Designing a nanobody against a molybdopterin synthase subunit

The target is the molybdopterin synthase sulfur carrier subunit from Bacteroidota.

Target sequence: MIIKVLLFGVLAEKAGKEELKIENISSLDELNKHINDKYPSFKNIQFRFSVNRILISGNKKLKEGDEVAMLPPFAGG

Starting nanobody, numbered sequentially along the chain: EVQLVESGGGLVQAGGSLRLFCAASGFTVSSYWMAWLRQAPGKRREWVALILKSGEAFYADSVKDRFTISRDNAKNTVSLQMNSLKPEDTAIYFCARISNDYIDLWGQGTQVTVSS

This is the structural model for those sequences.
Amino acid sequence: MIIKVLLFGVLAEKAGKEELKIENISSLDELNKHINDKYPSFKNIQFRFSVNRILISGNKKLKEGDEVAMLPPFAGG
Amino acid sequence: EVQLVESGGGLVQAGGSLRLFCAASGFTVSSYWMAWLRQAPGKRREWVALILKSGEAFYADSVKDRFTISRDNAKNTVSLQMNSLKPEDTAIYFCARISNDYIDLWGQGTQVTVSS
Repeated sequence: MIIKVLLFGVLAEKAGKEELKIENISSLDELNKHINDKYPSFKNIQFRFSVNRILISGNKKLKEGDEVAMLPPFAGG
Repeated sequence: EVQLVESGGGLVQAGGSLRLFCAASGFTVSSYWMAWLRQAPGKRREWVALILKSGEAFYADSVKDRFTISRDNAKNTVSLQMNSLKPEDTAIYFCARISNDYIDLWGQGTQVTVSS
């Protein structure tokens, strides 16, 4: 199962690209762990996940074809 | 002078619809990420919808499939179509500009009240 992850803002700049393709990930918690392990330059950068253009708080199961985005936080909380 | 001015708020019965407008001056809306946020009494301000420079849109889960953000570049406005309104949607709605990953400009807000 392949998950497409869109990067925006400073995350795209640090990765040098706007998209990642990540295999063998079935949830946002697993994705977050993978990102922290593979992209240490993202450490200390705050971001939010969306799945299929919907912002998600907490964990969510992922399925093939899901589009995840890592979006910068917005001021005010 | 750069500013954002919201309009279109009002009182509506549950199940009804409203369309909010955000007029921008002093800058071009298509050059920035633009957002709608809302704040209910006694609660923190929460984001509702986001439109990127590309026109791609993102939504809070609570408004999915009921609200639509759009942009009119000719009028230099951003709008929020709100359908199937619920009392929980009662809030002051704010338009915001995002630059360099931060909100750097807010409107004054427009009140939306949804009666049951």

All structures and binding outcomes here are computed predictions, not laboratory measurements.

The first candidate changes the binder's Ala57 to Ile in CDR2 and Tyr102 to Arg in CDR3, starting from a design with no reliable modelled position on the target. Will it engage more strongly? Yes, the prediction improves, and it becomes the running best. Ile57 only grazes the target's Arg53 and Arg102 makes no lasting contact, so their contacts do not explain the gain.

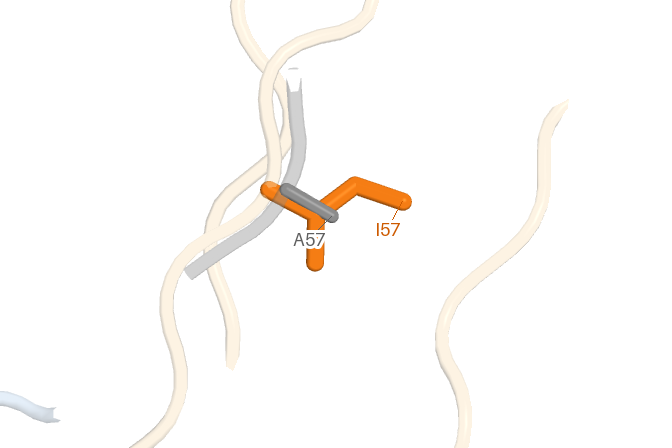
Ala57 to Ile, with no target residue near enough to draw; close-ups show old side chains gray, new ones orange and target residues blue. Each close-up shows one of several predicted models, with close polar atoms joined by dashes; only those that persist from model to model count as bonds in the text.

Next, in CDR2, Leu52 goes to Phe and Phe58 to Trp. Both rest on the target's Phe8, and Phe58 also meets its Ser50, Arg53, Ala69 and Leu71. Should we expect binding to stay intact? No, it is predicted to worsen greatly, leaving no dependable pose. Two larger side chains may crowd an already filled patch.

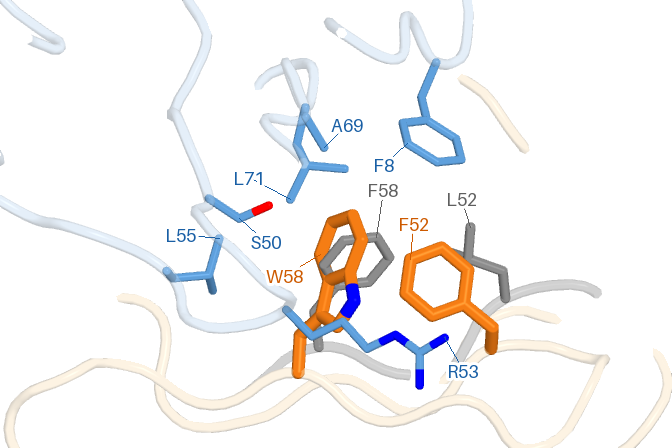
Phe58 to Trp and Leu52 to Phe, with target Phe8, Ser50, Arg53 and Leu71.

Do Glu56 to Ile, Ile57 to Ala and Phe58 to Pro make the binder stickier? Glu56 lies against the target's Phe8 and Arg53, forming a salt bridge with the latter, beside Ile57's light touch and Phe58's broad contact. The prediction is far less sticky, with no settled pose. Losing both the charge pair and the aromatic ring probably costs too much.

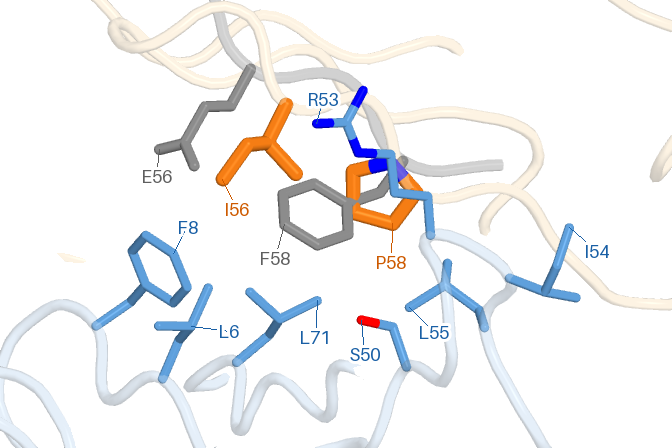
Phe58 to Pro and Glu56 to Ile, with target Leu6, Phe8, Arg53 and Leu71.

Leu50 in CDR2 leans on the target's Phe74, while Arg102 has no regular partner. After Leu50 to Tyr and Arg102 to Met, how well does the nanobody bind? Probably far less well, as the model cannot place it reliably. Tyrosine may be too bulky beside Phe74.

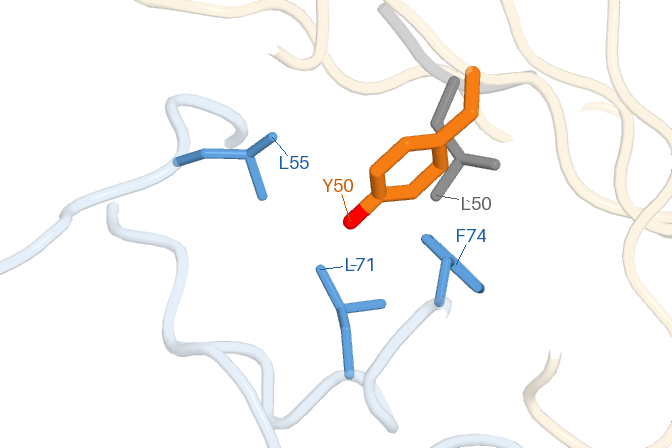
Leu50 to Tyr, with target Leu55, Leu71 and Phe74.

Trp33 in CDR1 spans the target's Phe8, Pro72 and Phe74. Does Trp33 to Tyr, with Ile57 to Glu near the target's Arg53 and Phe58 to Asp in the Phe8 patch, tend to improve or spoil binding? It spoils predicted binding badly, and the pose becomes uncertain. Acids might seem to suit an arginine, but Asp58 would put a charge against largely nonpolar surface.

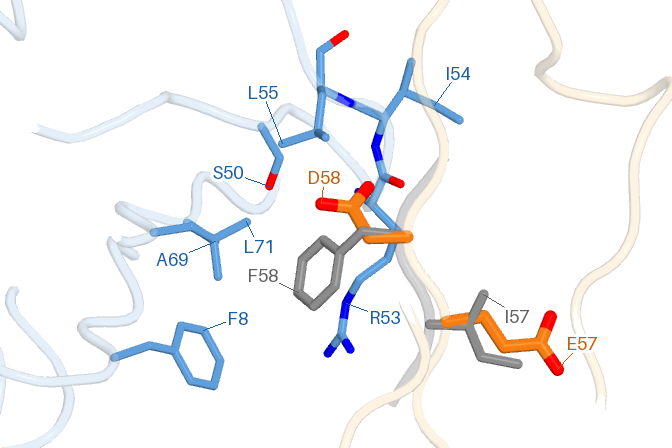
Phe58 to Asp and Ile57 to Glu, laid onto the earlier pose, with target Phe8, Arg53 and Leu71.

How should we rate Ile57 to Met, Tyr59 to Glu and Asp101 to Asn? Beside the lightly engaged Ile57, Tyr59 forms backbone-to-backbone hydrogen bonds with the target's Arg53 and Leu55. Asp101 in CDR3 sits against the target's Gly9 and Pro72 and hydrogen-bonds to its Val10 backbone. Very harmful, most likely, with no trustworthy pose. Neutral asparagine may hold a backbone amide less firmly than aspartate does.

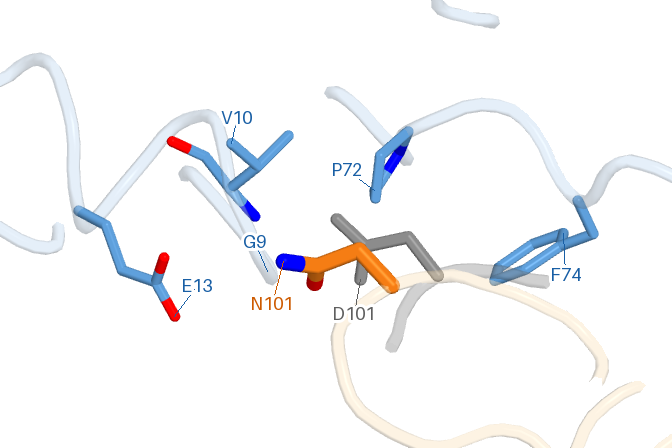
Asp101 to Asn, with target Gly9, Val10 and Pro72.

Will Asp101 to Asn, at that Val10 bond, strengthen engagement if paired with Ile103 to Ala, a CDR3 position resting on the target's Phe74? No, predicted binding is much weaker and no clear pose emerges. The asparagine is suspect again, though alanine also removes nonpolar surface.

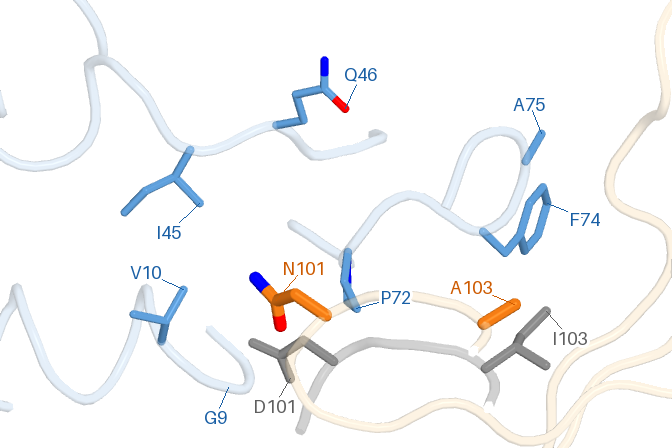
Asp101 to Asn and Ile103 to Ala, with target Gly9, Val10, Pro72 and Phe74.

Now take Leu50 to Phe, Ile57 to Trp and Asp101 to Leu, at positions meeting the target's Phe74, Arg53 and Val10 respectively. Should we expect binding to change? Yes, much for the worse, with the modelled placement now unreliable. Leucine's side chain cannot hydrogen-bond, and a ring at 50 may again be too large.

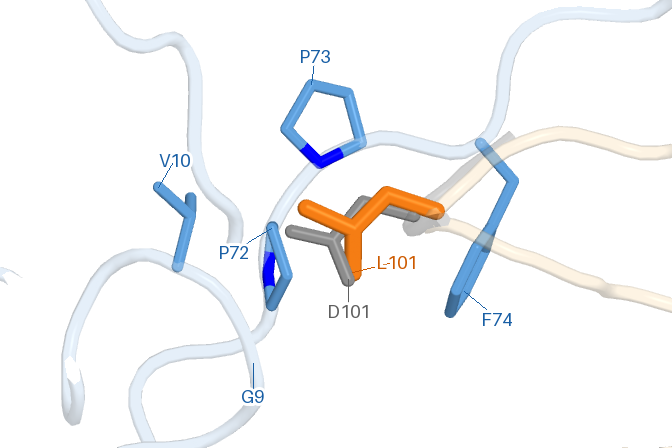
Asp101 to Leu, with target Gly9, Val10 and Pro72.

Do Glu56 to Met, Ile98 to Tyr and Arg102 to Ile make the binder stickier? Glu56 holds the salt bridge, Ile98 in CDR3 touches the target's Phe74, and Arg102 has no stable contact. Yes, far stickier in the prediction, making this the running best. Met56 lies along the target's Leu6 and Arg53, Tyr98 meets its Pro72, and Ile102 remains unengaged. Framework residues Leu37 and Trp47 gain the target's Phe74 and Leu71 respectively, while Leu50 loses Phe74 and Phe58 loses Phe8. Methionine's flexible, nonpolar chain may more than repay the lost salt bridge, but the three changes share the credit.

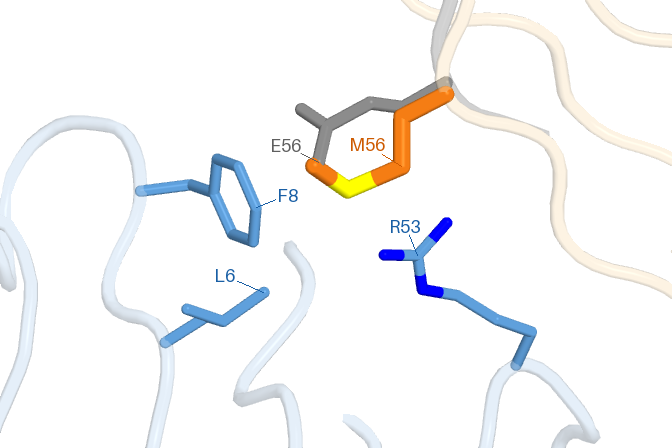
Glu56 to Met, with target Leu6, Phe8 and Arg53.

Ile57 still skims the target's Arg53, and Tyr98 covers its Pro72. After Ile57 to Leu and Tyr98 to Ile, how well does the nanobody bind? Probably about as well, so the running best stands. Leu57 touches just as lightly. Ile98 and Leu50 regain the target's Phe74 as Leu37 leaves it, and Phe58 regains Phe8. The two arrangements seem comparable.

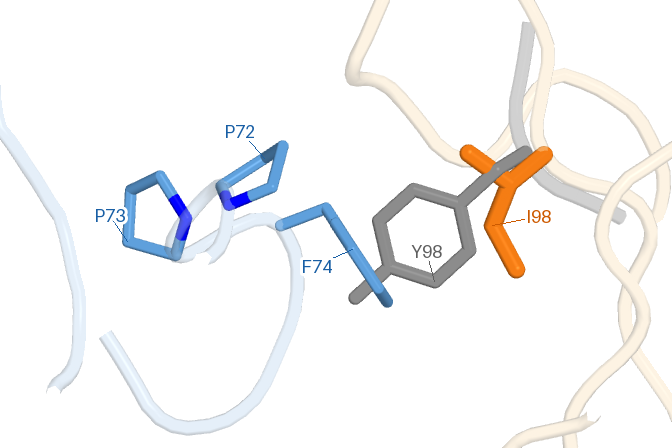
Tyr98 to Ile, with target Pro72, Pro73 and Phe74.

Does Tyr98 to Ile tend to improve or spoil binding alongside Ile103 to Val? The old residues contact the target's Pro72 and Phe74 respectively. The pair improves predicted binding and becomes the running best. Ile98 and Leu50 meet Phe74, which Val103 only brushes, and Met56 and Phe58 reach the target's Phe8. Trp33 gives up the target's Leu71, and Leu37 leaves Phe74. Since restoring Ile98 brought no gain in the previous candidate, the smaller valine may help the interface settle, though it is never tested alone.

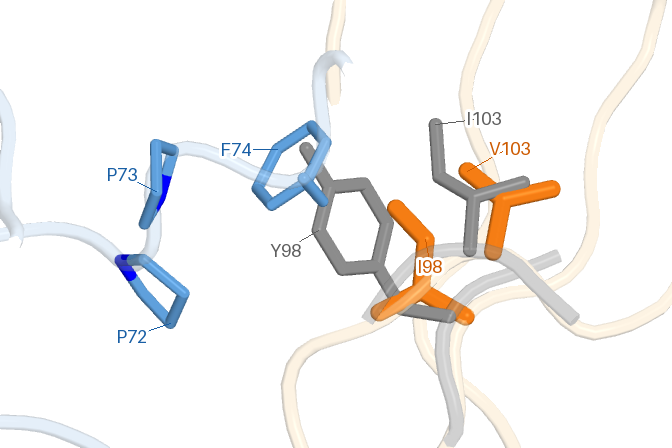
Tyr98 to Ile and Ile103 to Val, with target Pro72, Pro73 and Phe74.

How should we rate Tyr59 to Asp, at the backbone pairing with the target's Arg53 and Leu55, plus Val103 to Asp, at the edge of its Phe74? Very harmful, most likely, and the model finds no convincing pose. Aspartate tends to disfavor extended strands and is a poor neighbor for a nonpolar ring.

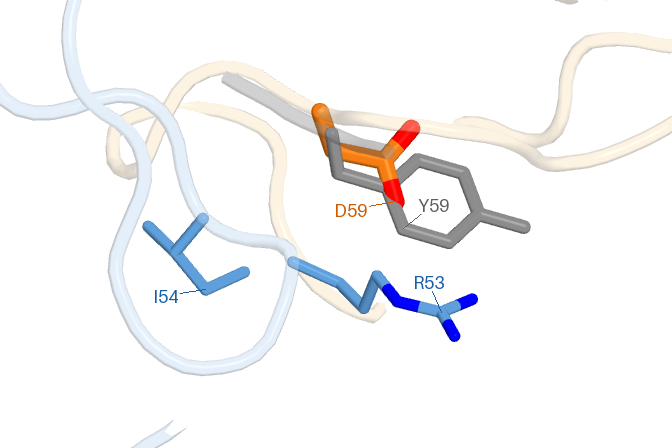
Tyr59 to Asp, with target Arg53 and Ile54.

Will Trp33 to Ser, Met56 to Thr and Ile102 to Arg strengthen engagement? Trp33 covers the target's Phe8, Pro72 and Phe74, Met56 covers its Leu6, Phe8 and Arg53, and Ile102 has no consistent partner. No, predicted binding falls steeply, without a firm pose. Serine and threonine are probably too short and polar to replace that packing.

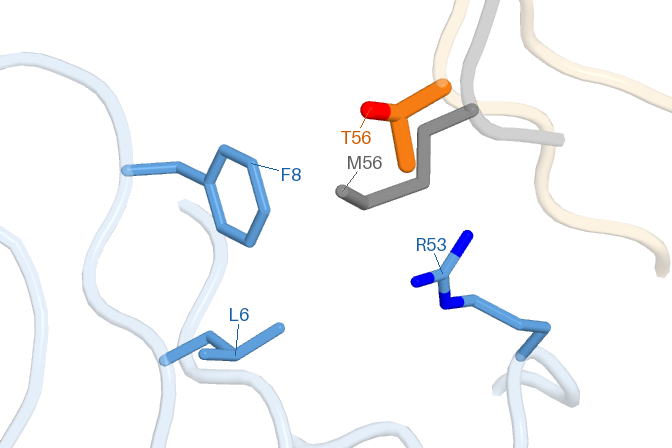
Met56 to Thr, with target Leu6, Phe8 and Arg53.

Should we expect Tyr59 to Thr and Asp101 to Leu, at the positions hydrogen-bonded to the target's backbone, to leave binding intact? No, the prediction is far worse, although a pose survives. Thr59 keeps the bonds to the target's Arg53 and Leu55. Leu101 still touches Gly9 and Pro72 but loses the Val10 bond, and Met56 slips off Phe8. The missing hydrogen bond is the likeliest cause, though Tyr59's ring may matter too.

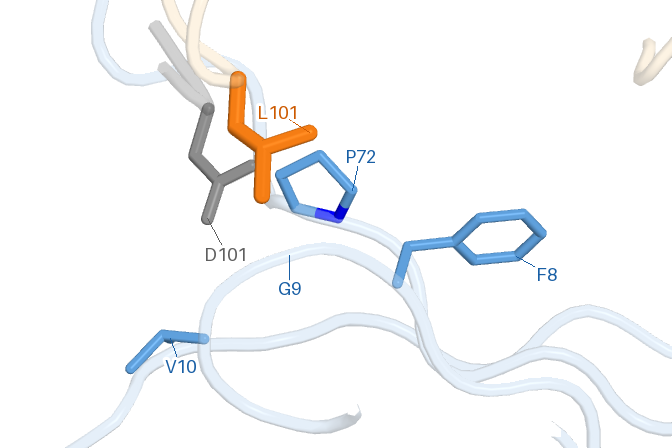
Asp101 to Leu, with target Phe8, Gly9, Val10 and Pro72.

Do Trp33 to Phe and Asp101 to Pro make the binder stickier, given tryptophan's reach across the target's Phe8, Pro72 and Phe74 and aspartate's bond to Val10? No, it is modelled as far less sticky. Phe33 retains only Pro72, Pro101 merely grazes the target's Pro72, Pro73 and Phe74, and Phe58 loses Phe8. Reduced ring coverage and the lost bond probably both hurt.

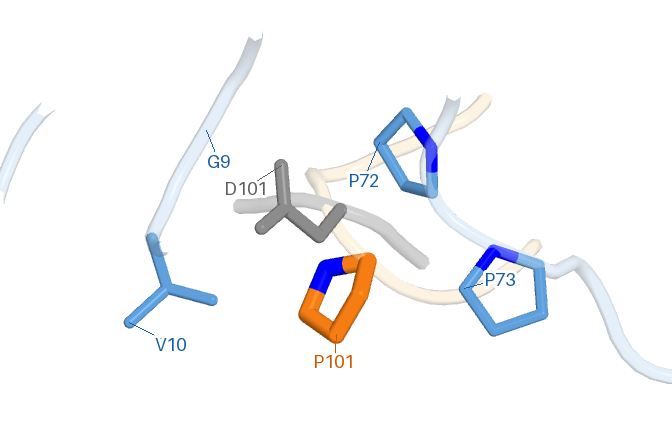
Asp101 to Pro, with target Gly9, Val10, Pro72 and Pro73.

After Ile57 to Leu, Phe58 to Pro and Asp101 to Thr, how well does the nanobody bind? These positions supply the light touch on the target's Arg53, the broad packing around Phe8 and the Val10 bond. Probably far less well, with no credible pose. Leu57 was tolerated earlier, so suspicion falls on the other two changes.

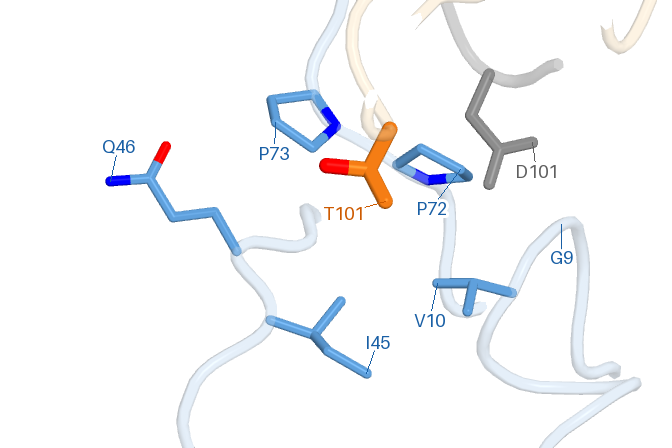
Asp101 to Thr, with target Gly9, Val10 and Pro72.

The overall best carries Glu56 to Met, Ala57 to Ile, Tyr102 to Ile and Ile103 to Val. It has a confidently modelled interface and is predicted to bind far better than the start.

Final sequence: EVQLVESGGGLVQAGGSLRLFCAASGFTVSSYWMAWLRQAPGKRREWVALILKSGMIFYADSVKDRFTISRDNAKNTVSLQMNSLKPEDTAIYFCARISNDIVDLWGQGTQVTVSS

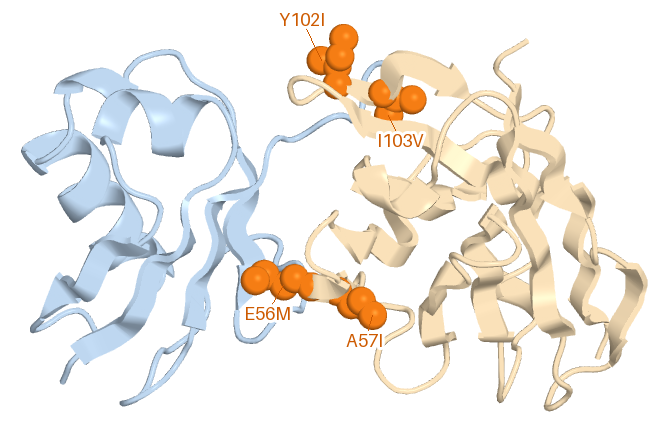
The final complex, with the target pale blue, the binder pale orange and side chains differing from the start as orange spheres.

The predictions favor nonpolar cover for the target's Phe8 and Phe74. The binder's Trp33 bridges both. Leu52, a flexible Met56 and an aromatic Phe58 surround Phe8, while Trp47, Leu50 and Ile98 gather on Phe74, with a small nonpolar Val103 nearby. They also favor hydrogen bonds to the target's backbone, from the main chain of Tyr59 to Arg53 and Leu55, and from Asp101 to Val10. Framework residues Asp61 and Lys64 add packing on the target's Ile54. Isoleucine is favored at 57 and 102 despite making little or no contact.

The predictions disfavor smaller residues at 33, aromatic rings at 50 or 52, short branched residues at 56, acids at 59 or 103, and every replacement tried for Phe58 or Asp101. Each candidate combines several changes, so these preferences are inferences, best supported where the same position suffers repeatedly.